Engineer: A tyrosine stands out on the strands of this site, near a short helix carrying a leucine and an alanine. The target is a bacterial DUF4387 domain-containing protein: MKKLYQIAKLIRSKNAGPFTITLDVIFPDAESYKAVLATGALDKEAIAQLYGIQKDKMQRYELPLANAVKFSYPRAVPSGDFLDDDLYGCQQHAPLVMLNIPL

The 78-residue minibinder starts as: SPSPDEAEIIEILTILIKMALAGNNDEKIIKKKLDRIKELAPRLEKLSDAIRKLLTKLALESSSNRVLEFYSELINNQ

Predicted complex (target, then binder):
Amino acid sequence: MKKLYQIAKLIRSKNAGPFTITLDVIFPDAESYKAVLATGALDKEAIAQLYGIQKDKMQRYELPLANAVKFSYPRAVPSGDFLDDDLYGCQQHAPLVMLNIPL
Amino acid sequence: SPSPDEAEIIEILTILIKMALAGNNDEKIIKKKLDRIKELAPRLEKLSDAIRKLLTKLALESSSNRVLEFYSELINNQ
Repeated sequence: MKKLYQIAKLIRSKNAGPFTITLDVIFPDAESYKAVLATGALDKEAIAQLYGIQKDKMQRYELPLANAVKFSYPRAVPSGDFLDDDLYGCQQHAPLVMLNIPL
Repeated sequence: SPSPDEAEIIEILTILIKMALAGNNDEKIIKKKLDRIKELAPRLEKLSDAIRKLLTKLALESSSNRVLEFYSELINNQ
């Protein structure tokens, strides 16, 4: 079993305005992209559960020509709010880094 | 050489990519640009490799759900 960071080329997050986060998982080739997606570990439901979000509030977009998948979900604490501890949204991908991929 | 319609789509996608790279998520402008592509794209027999590469770059760089939904619909309906 491998961790997602061991397979992926890039795992990143960023703000989409003050209320939304996007996550990107980019693979080095089509083979690794297809293999990881086939495990179900990056299904919308799995990632929603990982982030503690209702599955209908998470959107998942496959970008096969870029060997990438993108997720979009609402921020629990809006960017710039008093309780915000990640102003630019660049730490939101941390749960993905160590995600177990059954390969 | 690209047709006038194809050239206009390439120009629009280039603008949207520049907006995404700059963090400009003005949804009114994005909607207007995407609506223009929706008008032009059916006039083409097929989307060229150049357009497909620009669409992919846009989808990869964009944080706009409107852009991402547009990409998904266009690619899934091809």

Analyst: Every structure and outcome here comes from prediction, with no affinity measured. Each round is compared with the parent sequence, the best design so far.

Engineer: What does asparagine 25 to serine do? This binder loop residue grazes target Gly17.

Analyst: The modelled interaction is essentially unchanged, so the parent sequence stays. Ser25 makes no lasting contact, suggesting that the touch on Gly17 matters little.

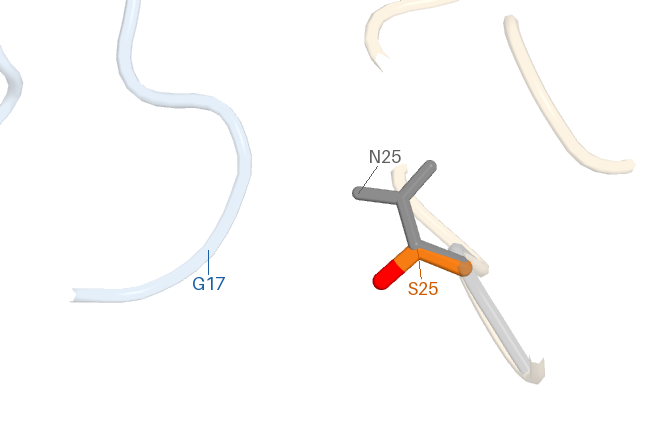
Asparagine 25 to serine near target Gly17, with the old side chain gray, the new one orange and target residues blue. Dashes in these pictures mark polar contacts in a single prediction; only those that persist from model to model count as bonds in the text.

Engineer: And leucine 68 to serine, in helix 4? The leucine rests against target Tyr61 and Lys70.

Analyst: The modelled interaction gets stronger, and Ser68 joins the parent sequence. It touches only Tyr61. Binder Leu60 loses its backbone hydrogen bond to Lys70, but binder Asn76 now bonds to the backbone of target Glu62 and meets Pro64. Helix 4 may be settling differently.

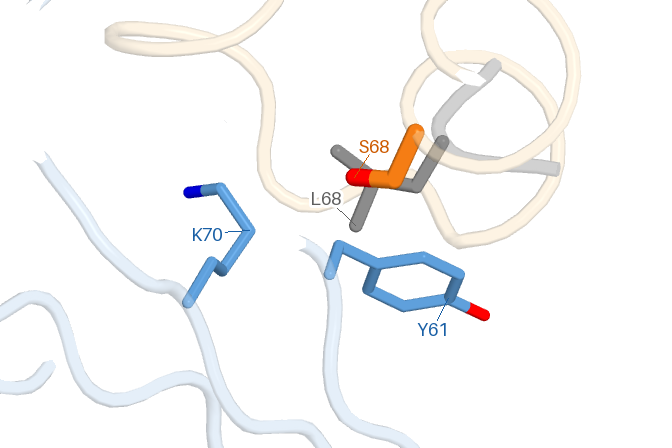
Leucine 68 to serine, with target Tyr61 and Lys70.

Engineer: In helix 3, Thr56 sits against the target's helical Leu65 and Ala66. What about threonine 56 to phenylalanine?

Analyst: That makes the modelled interaction far weaker, and Thr56 stays. No reliable binding arrangement emerges, perhaps because the ring cannot fit against that helix.

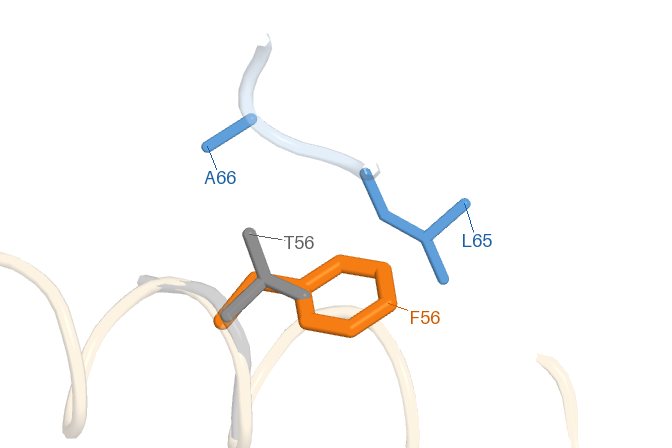
Threonine 56 to phenylalanine, with target Leu65 and Ala66.

Engineer: And threonine 56 to tyrosine, facing the same pair?

Analyst: Again the modelled interaction gets much weaker, and the binder's placement is uncertain. Tyrosine has a hydroxyl, as threonine does, so bulk is the likelier problem.

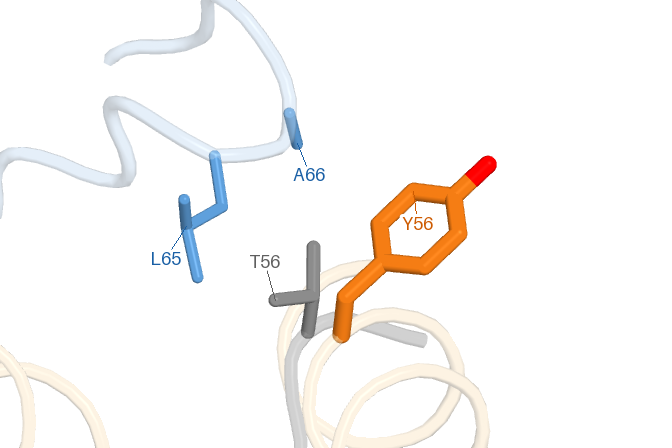
Threonine 56 to tyrosine, with target Leu65 and Ala66.

Engineer: What of serine 68 to tyrosine, where the serine touches target Tyr61?

Analyst: The modelled interaction holds level, so Ser68 remains. The ring reaches target Thr22, Tyr61 and Lys70, but binder Ser62 and Ser63 lose hydrogen bonds to Lys70 and Asn15, respectively. These changes may cancel, and small size alone cannot explain serine's advantage over leucine.

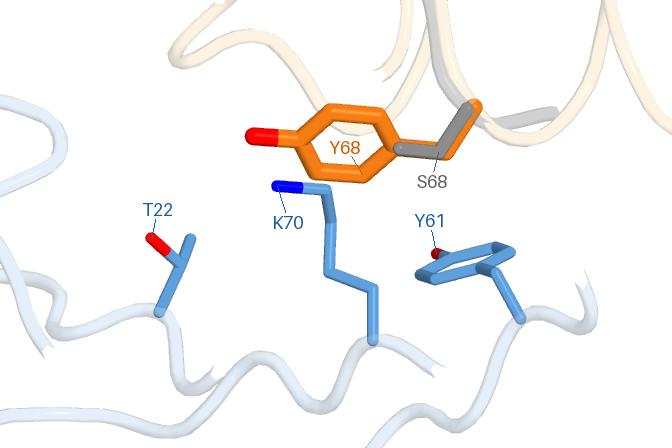
Serine 68 to tyrosine, with target Thr22, Tyr61 and Lys70.

Engineer: Ile75 in helix 4 leans on target Leu65. How does isoleucine 75 to glutamate fare?

Analyst: The modelled interaction weakens, so isoleucine stays. Glu75 finds no stable partner, binder Asn76 loses its contacts, and binder Leu60 leaves target Ala66. Leu60 regains its bond to target Lys70, and binder Glu61 forms a salt bridge with target Arg12, but these apparently cannot offset placing a charge beside a hydrophobic patch.

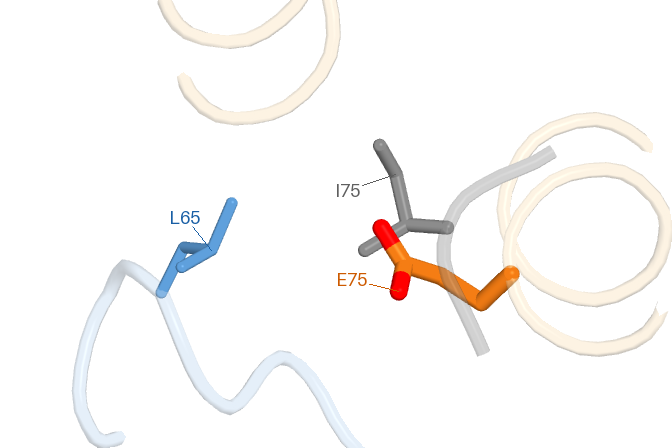
Isoleucine 75 to glutamate, with target Leu65.

Engineer: Arg52 in helix 3 also meets target Leu65. What about arginine 52 to methionine?

Analyst: There is no real change in the modelled interaction, and arginine stays. Met52 only brushes Leu65. The same Leu60 bond and Glu61 salt bridge appear while Asn76 lets go, possibly an even trade.

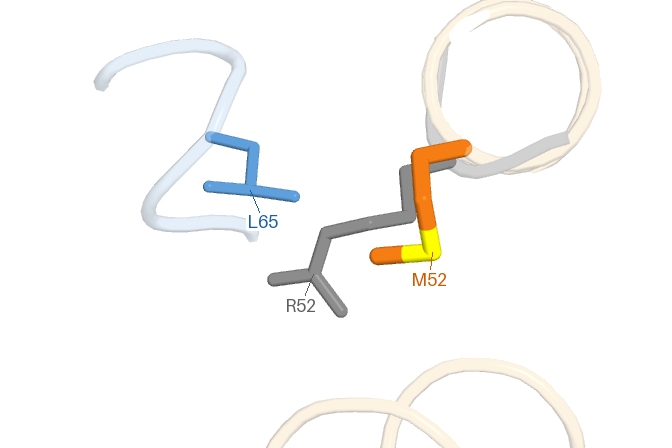
Arginine 52 to methionine, with target Leu65.

Engineer: Back beside target Tyr61, what does serine 68 to lysine do?

Analyst: The modelled interaction becomes far weaker, so serine stays. The binder has no dependable placement. Since tyrosine fits here, repulsion from target Lys70 seems likelier than crowding alone.

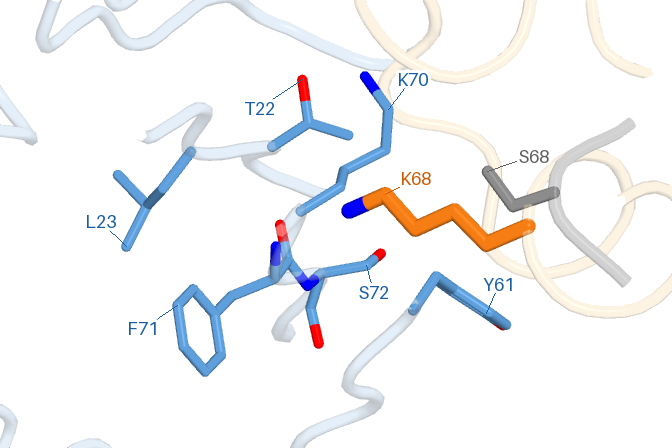
Serine 68 to lysine, laid onto the parent sequence's pose, with target Thr22, Tyr61, Lys70 and Ser72.

Engineer: Leu60 in helix 3 nestles against target Ile26, Leu63 and Ala66, and its backbone bonds to Arg12. What about leucine 60 to histidine?

Analyst: A much weaker modelled interaction results, and leucine is retained. No convincing complex is predicted, probably because a polar ring suits this greasy patch poorly.

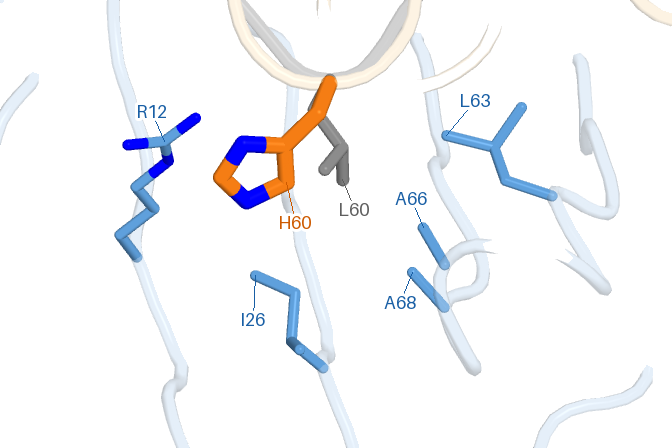
Leucine 60 to histidine, with target Arg12, Ile26, Leu63, Ala66 and Ala68.

Engineer: And serine 63 to threonine? This binder loop residue touches target Ala16 and hydrogen-bonds to the backbone of Asn15.

Analyst: The modelled interaction strengthens, so Thr63 enters the parent sequence. It gives up that bond but lies against target Lys14, Ala16 and Thr22. Its extra methyl group plausibly fills space between them.

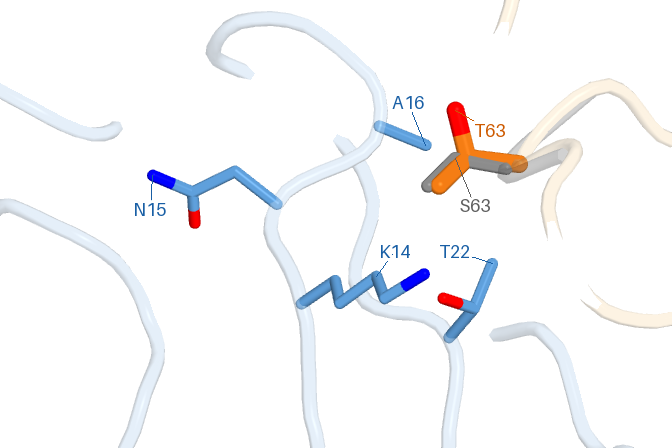
Serine 63 to threonine, with target Lys14, Asn15, Ala16 and Thr22.

Engineer: What about arginine 52 to threonine, at the contact with target Leu65?

Analyst: The modelled interaction is about the same, and Arg52 remains. Like methionine, threonine only skims Leu65, so this contact looks dispensable.

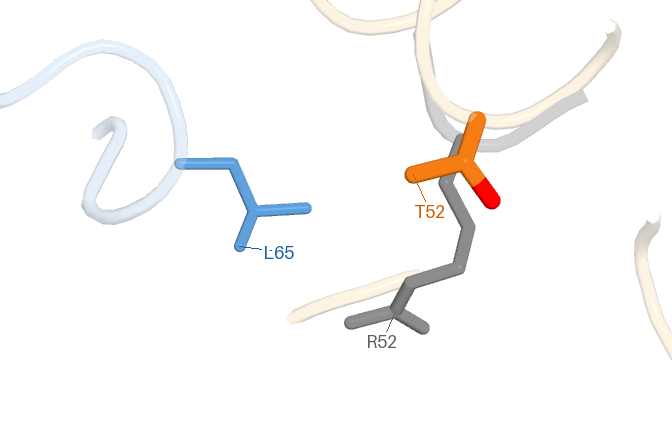
Arginine 52 to threonine, with target Leu65.

Engineer: Glu69 in helix 4 lies against target Tyr61 and hydrogen-bonds to it. What does glutamate 69 to tyrosine do?

Analyst: It weakens the modelled interaction and is dropped. Tyr69 hardly reaches Tyr61, and binder Asn65 loses contact with that ring too. The bulky replacement may disturb its neighbours.

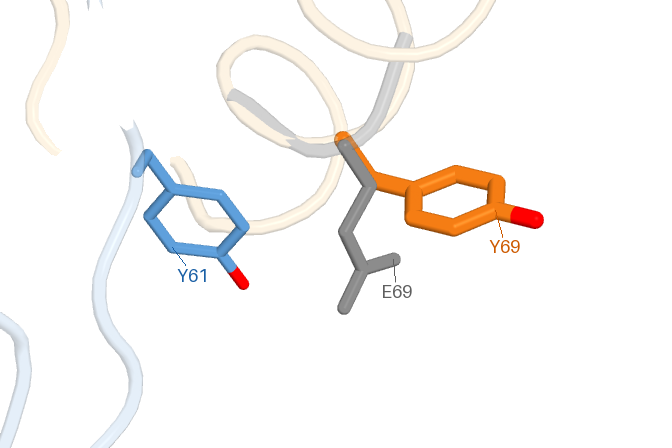
Glutamate 69 to tyrosine, with target Tyr61.

Engineer: And asparagine 65 to leucine, in the same helix? The asparagine touches target Tyr61 and hydrogen-bonds to Ser72.

Analyst: The modelled interaction gets weaker, so Asn65 stays. Leucine still meets Tyr61, but its side chain cannot bond to Ser72, and binder Glu69 loses its bond to Tyr61. A polar group seems useful here.

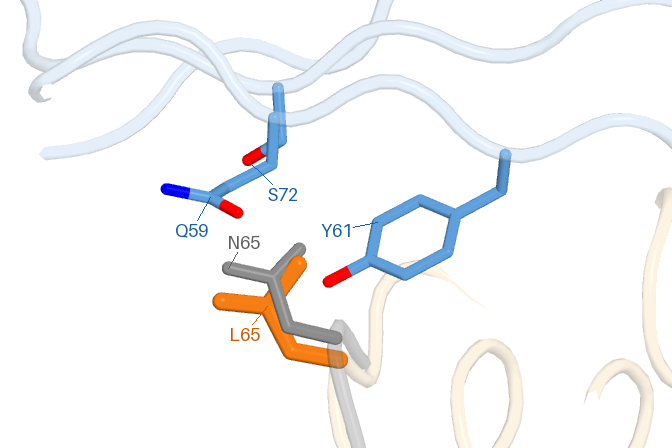
Asparagine 65 to leucine, with target Gln59, Tyr61 and Ser72.

Engineer: How about glutamate 69 to serine, again opposite target Tyr61?

Analyst: The modelled interaction barely moves, leaving Glu69 in place. Serine has little contact with Tyr61, while the backbone of binder Ala59 gains a bond to target Lys70. Losing glutamate therefore probably does not explain the tyrosine result by itself.

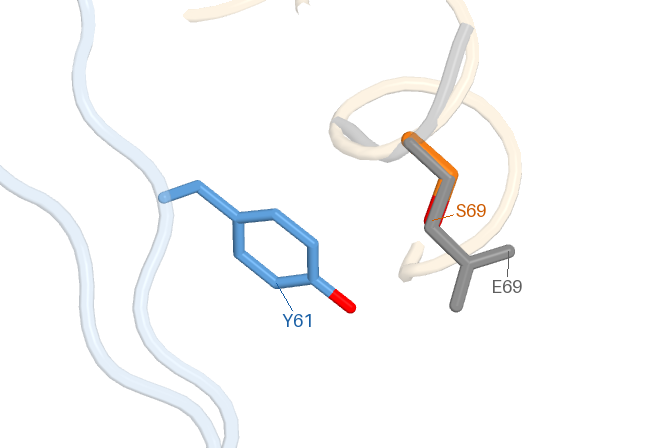
Glutamate 69 to serine, with target Tyr61.

Engineer: What of threonine 56 to leucine, against target Leu65 and Ala66?

Analyst: The modelled interaction is weaker, though less drastically than with the rings, and threonine stays. Leu56 keeps both contacts, but binder Leu60 leaves target Ile26 and binder Ile75 leaves target Leu65. A larger side chain may prop the surfaces apart.

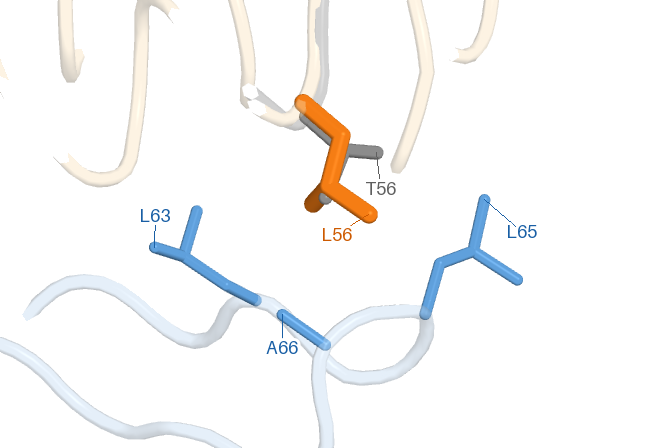
Threonine 56 to leucine, with target Leu63, Leu65 and Ala66.

Engineer: Binder Phe70 in helix 4 has no persistent target contact. What does phenylalanine 70 to leucine do?

Analyst: This mutation makes the modelled interaction stronger and joins the parent sequence. Leu70 has no lasting contact either, but the backbone of binder Ala59 bonds to target Lys70, and binder Tyr71 reaches target Leu65. The effect looks indirect, perhaps through repacking within the binder.

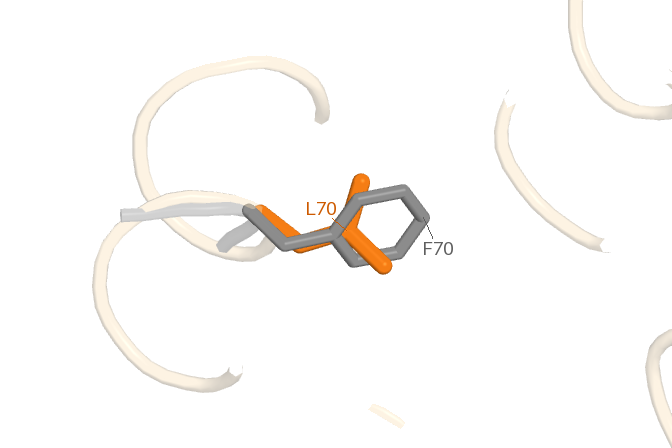
Phenylalanine 70 to leucine, with no target residue close enough to draw.

Engineer: And threonine 14 to arginine? This helix 1 residue also lacks a regular target partner.

Analyst: The modelled interaction stays level, so Thr14 is kept. Arginine finds no partner either, presumably being too far away.

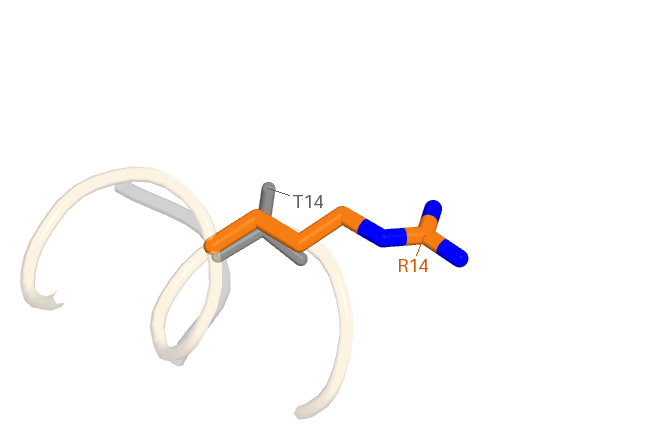
Threonine 14 to arginine, with no target residue close enough to draw.

Engineer: Which design comes out best overall?

Analyst: The one combining leucine 68 to serine, serine 63 to threonine and phenylalanine 70 to leucine: SPSPDEAEIIEILTILIKMALAGNNDEKIIKKKLDRIKELAPRLEKLSDAIRKLLTKLALESTSNRVSELYSELINNQ

Its modelled interaction is far stronger than the starting design's, and its interface is predicted with confidence.

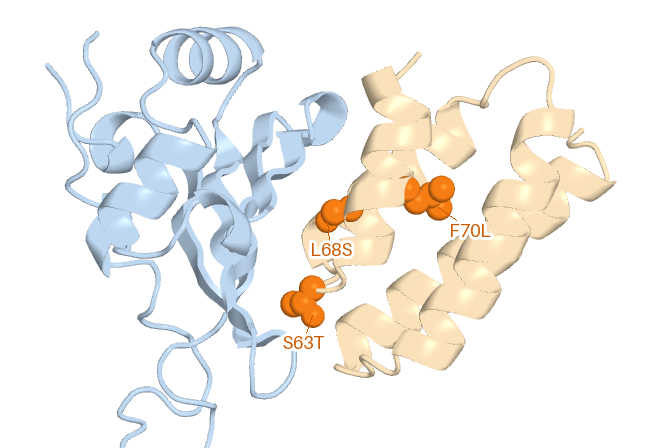
The final complex, with the target pale blue, the binder pale orange and side chains that differ from the start as orange spheres.

Engineer: So what does this target want from a binder?

Analyst: The predictions favor hydrophobic cover for target Ile26, Leu63, Leu65 and Ala66, supplied by binder Ala59, Leu60, Tyr71 and Ile75, with a compact threonine at 56. The binder's backbone from 59 to 62 hydrogen-bonds to target Arg12, Lys14 and Lys70, and threonine is preferred to serine at neighbouring position 63.

Around target Tyr61, they favor asparagine at binder position 65, bonding to target Ser72, and serine or tyrosine at 68. Binder Asn76 adds a bond to the backbone of target Glu62, and leucine at binder position 70 seems to help indirectly. Positions 14, 25 and 52 tolerate the substitutions tried, and 69 accepts serine.

On the binder, the predictions argue most against aromatic rings at 56, histidine at 60 and lysine at 68, and also against leucine at 56, 65 or 68, tyrosine at 69 and glutamate at 75.